Scientist: The target is the UPF0669 protein C6orf120 homolog from Macaca fascicularis: DEEEVPEEWVLLHVVQGQIGAGNYSYLRLNHEGKIVLRMRSLKGDADLYVSASSLHPSFDDYELQSATCGPDAVSIPAHFRRPVGIGVYGHPSHLESEFEMKVYYDGTVEQHPFGEAAYPADGADAGQKHARAPEDASQEEESVLWTILISVLKLVLEILF

The starting minibinder is: DEERRREREALIERLRIMTRVAKAMLRRILDRMEEAVERGASSEEIERLFRRFINLVKKFIHHAMEIIREIRALQ

Predicted structure:
Amino acid sequence: DEEEVPEEWVLLHVVQGQIGAGNYSYLRLNHEGKIVLRMRSLKGDADLYVSASSLHPSFDDYELQSATCGPDAVSIPAHFRRPVGIGVYGHPSHLESEFEMKVYYDGTVEQHPFGEAAYPADGADAGQKHARAPEDASQEEESVLWTILISVLKLVLEILF
Amino acid sequence: DEERRREREALIERLRIMTRVAKAMLRRILDRMEEAVERGASSEEIERLFRRFINLVKKFIHHAMEIIREIRALQ
């Protein structure tokens, strides 16, 4: 019954809630540092979406997700801008879902300044220039393949549904 | 006998609703992928979207199979 977590993790909060089929429940995370979310569905099936750029993350708009049919876990990096949006989605396979989310602070990471890495501003640019010349044809072929795949999937979706 | 029929009908309706939601979600992801291709997004971005599509399909199949099993149990 009791989950084992590293000794370095500090439990900050336990959140419980209920969600109807197809609905979202939103939470905001303001706590700085590396945060680990662990969620389990007490009833039904709930999915977890996390975003640093939206306060209403969804299946269509997230940076991190955990959508297993069992326990879910998401690690939120310390460099994500706060507030971080957290969305809990009730899968429509169940009329109502109940979740329990434990919020941990991960004390194994000690960083004085926030992830201000001294990246060269144009370091990736140099790599892109080298990749650009020999891979332009390859990228165009890949784009065509994606277009074909997407078209086939759209057709299958319309026929099956 | 009458209660079992009502339960089967409720399960069938739940499957219908779940399917409608899944279709809408899957179509939206495909639209996102198409937009990414048109704008020349990286293969990594498009692959992330495709993984989202695949994950939704897997989730749908899992729950649909569970509901179908429940319907069969009420025969």

Colleague: Every structure and change in binding here is a computational prediction, not an experimental observation.

Scientist: The first round changes the binder's Met25 to Trp, Ile46 to Leu and Phe53 to Leu. What happens?

Colleague: Met25 rests against target Phe59 and Tyr89, Ile46 against target Trp146, and Phe53 against target Leu153. Predicted binding is about the same, so the starting design remains the incumbent, the best so far and the base for further edits. Trp25 and Leu46 keep those partners, while Leu53 only grazes Leu153.

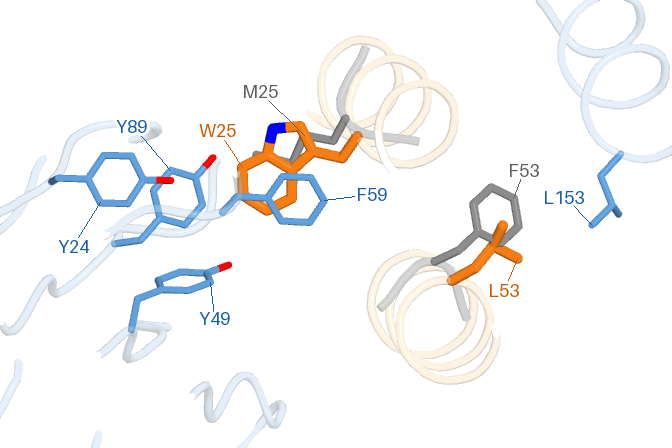
Met25 to Trp and Phe53 to Leu near target Phe59, Tyr89 and Leu153, with old side chains gray, new ones orange and target residues blue. Dashes in these pictures mark polar contacts in a single prediction; the text follows the consensus of the predictions, so the two can differ.

Scientist: What about Leu30 to Trp, Gly40 to Gln and Leu56 to Val?

Colleague: Leu30 meets the target helix at Leu153 and Lys154, while Gly40, in the binder's loop, brushes target Gln139 and Leu56 brushes target Phe59. The variant is predicted to bind worse and is dropped. Trp30 touches more of that helix, but Gln40 and Val56 make no lasting contact, and binder Thr19 loses target Phe161. Tryptophan's bulk may disturb the fit.

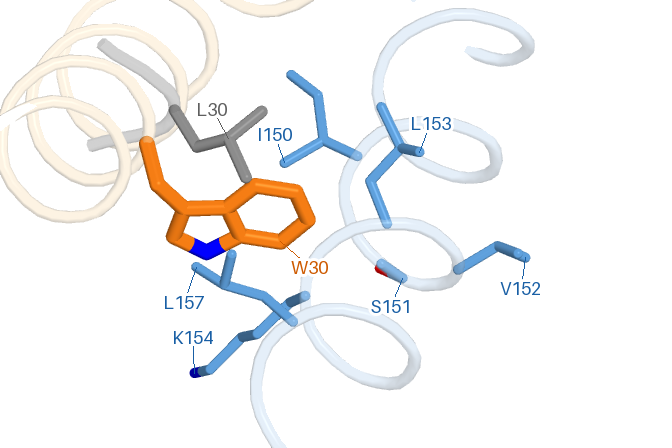
Leu30 to Trp beside target Ile150, Leu153, Lys154 and Leu157.

Scientist: And Leu49 to Glu, Leu56 to Val and His62 to Lys?

Colleague: On the binder's second helix, Leu49 has no stable partner, Leu56 skims target Phe59, and His62 lies against target Cys69. This set is inferior by the score, so the incumbent stays. Lys62 keeps Cys69, Glu49 just reaches target Tyr62, and Val56 loses contact. Both rounds containing Val56 fare worse, though neither isolates it.

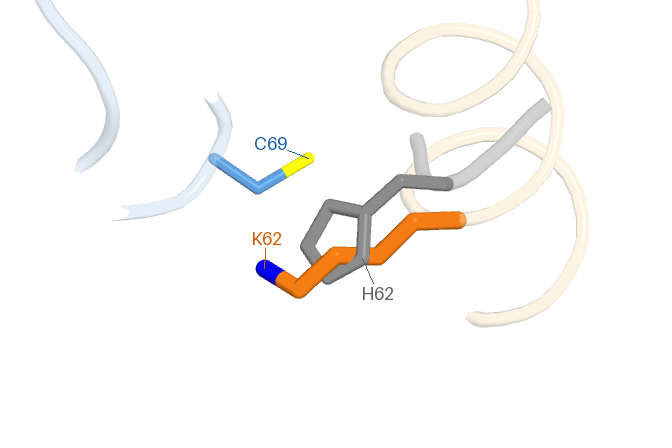
His62 to Lys beside target Cys69.

Scientist: How do Lys23 to Phe, Arg52 to Asn and Leu56 to Ile fare?

Colleague: Lys23 touches target Leu157 and Phe161 and forms a salt bridge with Glu158. Arg52 hydrogen-bonds to target Tyr62, and Leu56 grazes target Phe59. The design is predicted to bind better and becomes the incumbent. Phe23 trades the salt bridge for nonpolar contact with target Leu157, Leu160 and Phe161. Asn52 hydrogen-bonds to the backbone of target Phe59, which Ile56 still grazes. Any of the three could be responsible.

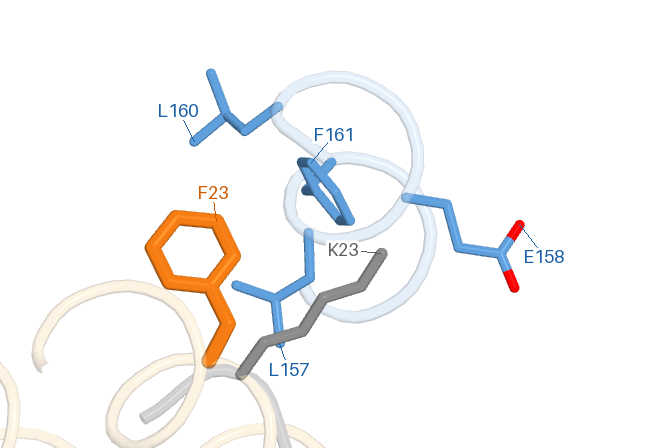
Lys23 to Phe among target Leu157, Glu158, Leu160 and Phe161.

Scientist: What comes of Met25 to Phe, Arg27 to Met and Ile46 to Pro?

Colleague: Met25 contacts target Phe59 and Tyr89, Arg27 pairs with target Glu158, and Ile46 meets target Trp146. The result is slightly inferior by the score and is not kept. Phe25 and Pro46 retain their partners, while Met27 lies against target Lys154 and Leu157. Proline may strain the second helix, since it cannot donate a backbone hydrogen bond.

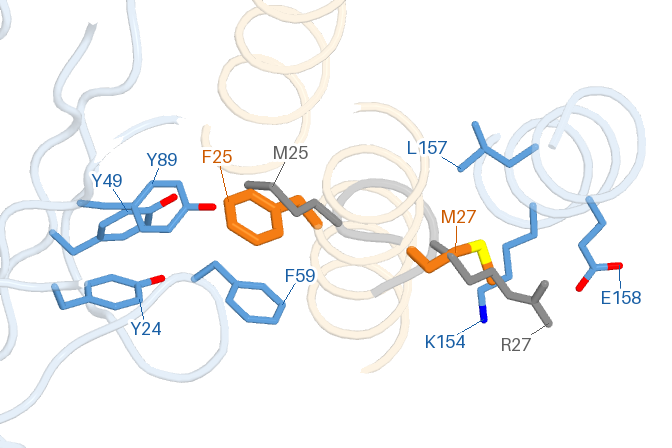
Met25 to Phe and Arg27 to Met near target Phe59, Tyr89, Lys154, Leu157 and Glu158.

Scientist: Suppose Arg27 to Met comes with Leu49 to Glu and Ile67 to Leu?

Colleague: Arg27 has its bridge to target Glu158, Leu49 lacks a partner, and Ile67 brushes target Ser93. This combination is superior by the score, and all three edits carry forward. Met27 again meets target Lys154 and Leu157, while Glu49 and Leu67 lightly touch target Tyr62 and Ser93, respectively. Methionine plausibly suits leucine and the hydrocarbon stem of lysine, but its own contribution is unresolved.

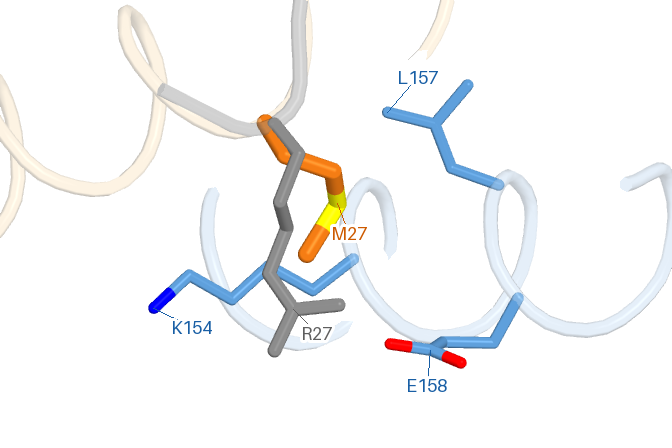
Arg27 to Met beside target Lys154, Leu157 and Glu158.

Scientist: What about Met25 to Leu, Met27 to Lys and Ala41 to Gln?

Colleague: Met25 spans target Phe59 and Tyr89, Met27 covers target Lys154 and Leu157, and Ala41, in the loop, has no regular contact. The variant is predicted to bind far worse and is discarded. Leu25 loses Tyr89, Lys27 hardly reaches Leu157, and Gln41 finds no partner. Lost packing may explain this, perhaps along with a positive charge near target Lys154.

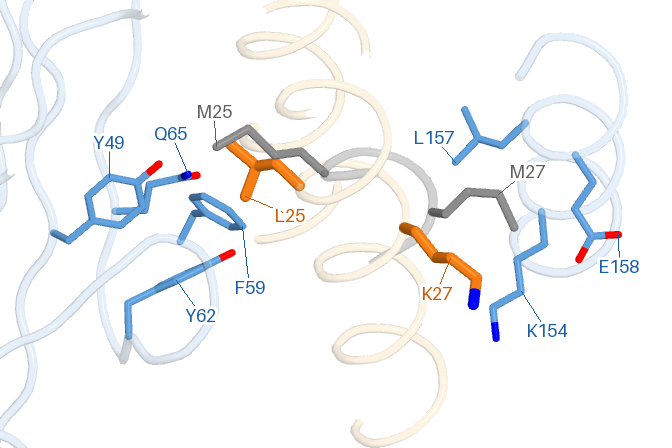
Met25 to Leu and Met27 to Lys near target Phe59, Lys154 and Leu157.

Scientist: And Ile29 to Leu alone?

Colleague: Ile29 leans on target Phe59. The two designs are about level by the score, so the incumbent stands. Leu29 keeps Phe59 and adds target Asp60, while binder Met25 loses target Tyr89, possibly an even trade.

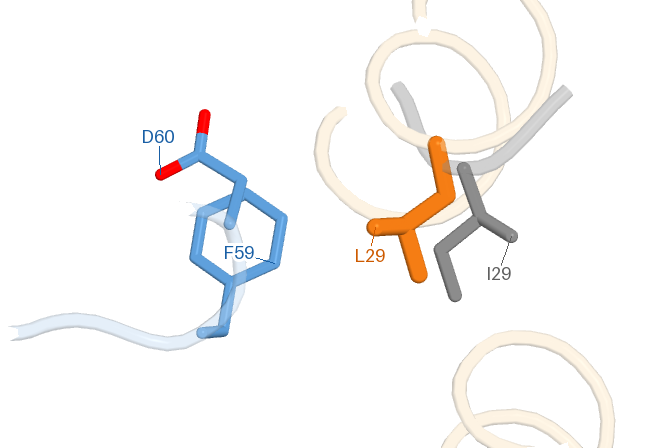
Ile29 to Leu beside target Phe59 and Asp60.

Scientist: What does Phe23 to Tyr do?

Colleague: Phe23 sits against target Leu157 and Phe161. Predicted binding hardly moves, and Phe23 stays. Tyrosine keeps both contacts, so its hydroxyl seems to add little.

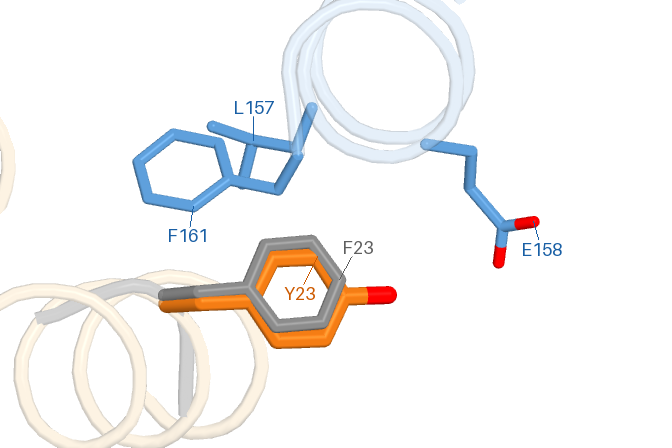
Phe23 to Tyr near target Leu157, Glu158 and Phe161.

Scientist: And Phe23 to Lys, restoring the original residue?

Colleague: Starting from the same contacts with target Leu157 and Phe161, this is predicted to bind about equally, leaving the incumbent in place. Lys23 regains its salt bridge to target Glu158 and its hydrogen bond to the Phe161 backbone. Polar and nonpolar contacts appear interchangeable here, which cautions against crediting Phe23 for the fourth round.

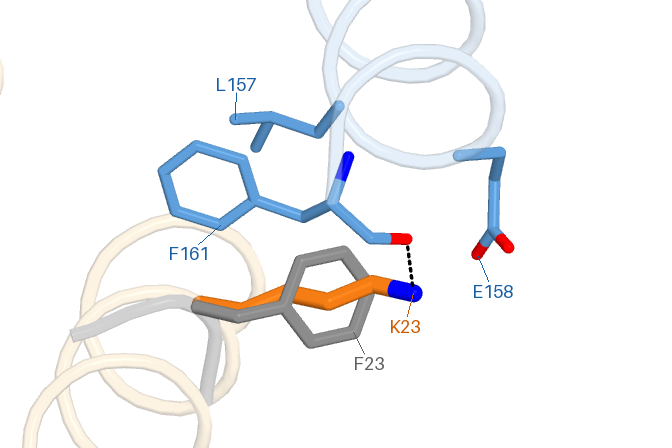
Phe23 to Lys near target Leu157, Glu158 and Phe161.

Scientist: What happens with Leu30 to Trp by itself?

Colleague: Leu30 nestles against target Ile150, Leu153 and Lys154. The variant is inferior by the score and is set aside. The binder shifts position, Trp30 has no stable contact, and Phe23 loses target Leu157 and Phe161. Together with the second round, this suggests that the site accommodates a large ring poorly.

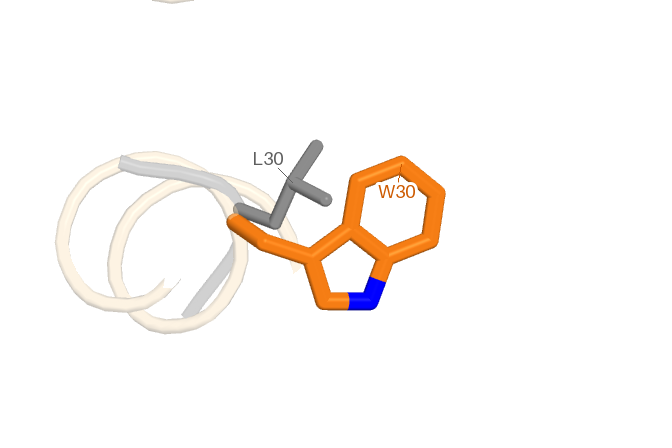
Leu30 to Trp, with the old binder overlaid on the new pose and no target residue near enough to draw.

Scientist: How about Thr19 to Arg?

Colleague: Thr19, on the first helix, touches target Phe161. With arginine, the design is predicted to bind far better and becomes the incumbent. Arg19 touches the same residue, so its contacts alone don't explain the gain. Phe161 ends the target chain, and attraction to its terminal carboxylate is conceivable, though no salt bridge appears.

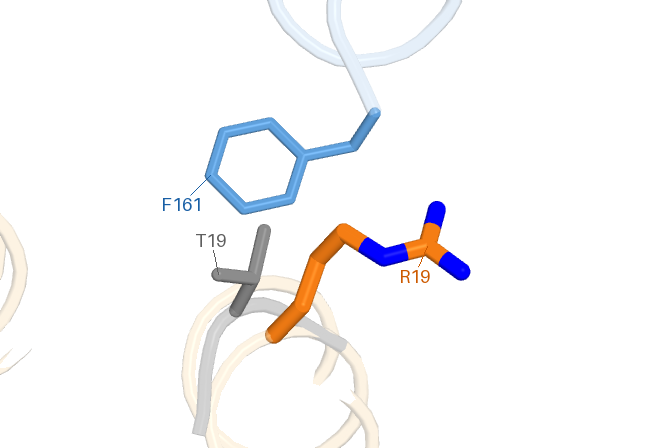
Thr19 to Arg beside target Phe161.

Scientist: And Arg32 to Phe?

Colleague: Arg32 lies against target Tyr62 and hydrogen-bonds to both its backbone and side chain. By the score this variant is far inferior, so Arg32 stays. Phe32 still touches Tyr62 but cannot make those bonds, and binder Arg28 loses its salt bridge to target Asp60. Ring packing apparently cannot replace these polar interactions.

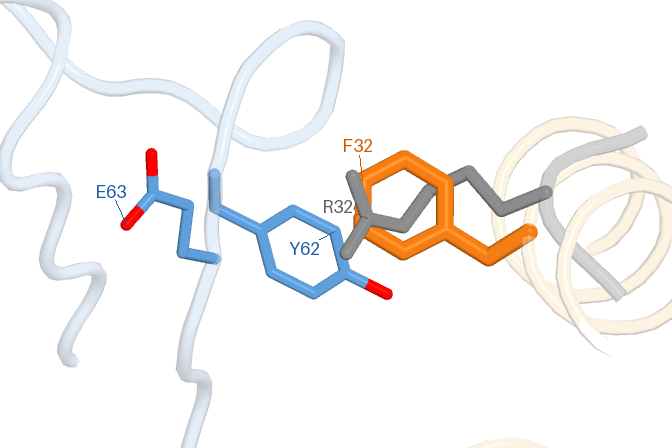
Arg32 to Phe beside target Tyr62 and Glu63.

Scientist: What of Arg19 to Lys, Ser43 to Asp and Glu70 to Gln?

Colleague: Arg19 contacts target Phe161, Ser43 hydrogen-bonds to target Glu142, and Glu70 has no consistent partner. Predicted binding is essentially unchanged, and the incumbent holds. Lys19 keeps Phe161, Asp43 puts a like charge near Glu142 in place of the bond, and Gln70 stays unengaged. Either positive residue may serve at position 19, although the edits could offset one another.

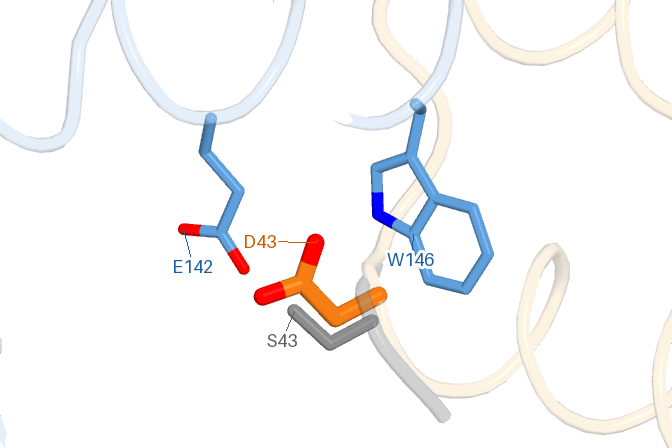
Ser43 to Asp near target Glu142 and Trp146.

Scientist: Which design is best overall?

Colleague: The incumbent, which is predicted to bind far better than the start. It carries Thr19 to Arg, Lys23 to Phe, Arg27 to Met, Leu49 to Glu, Arg52 to Asn, Leu56 to Ile and Ile67 to Leu: DEERRREREALIERLRIMRRVAFAMLMRILDRMEEAVERGASSEEIEREFRNFINIVKKFIHHAMELIREIRALQ

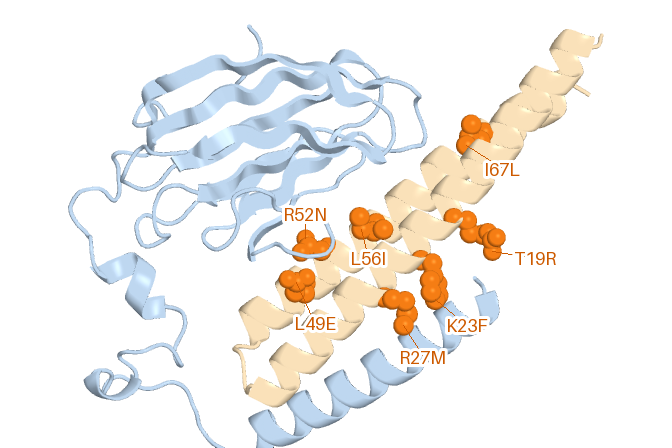
The final complex, with the target pale blue, the binder pale orange and side chains that differ from the start as orange spheres.

Scientist: So what does this target want from a binder?

Colleague: The predictions favor nonpolar side chains along the target's stretch from Trp146 to Phe161, supplied by binder Leu26, Met27, Leu30, Met33, Ile46, Phe50, Phe53 and Phe60. Binder Arg19 gives the clearest single gain, and lysine may substitute. Position 23 accepts Phe, Tyr or Lys.

Against the target's loops, they favor a side chain at binder position 25 that reaches both target Phe59 and Tyr89, as methionine does, with Arg28 and Arg32 bonding to target Asp60 and Tyr62. Binder Lys59 pairs with target Asp45 and Asp47, binder His63 bonds to target Asp45 and Ser93, and binder Asp31 and Glu34 pair with target Lys154, though no round tests these.

The predictions argue against Trp at binder position 30 and Phe at 32. Less certainly, because they come in groups, they disfavor Leu25, Lys27, Pro46 and Val56.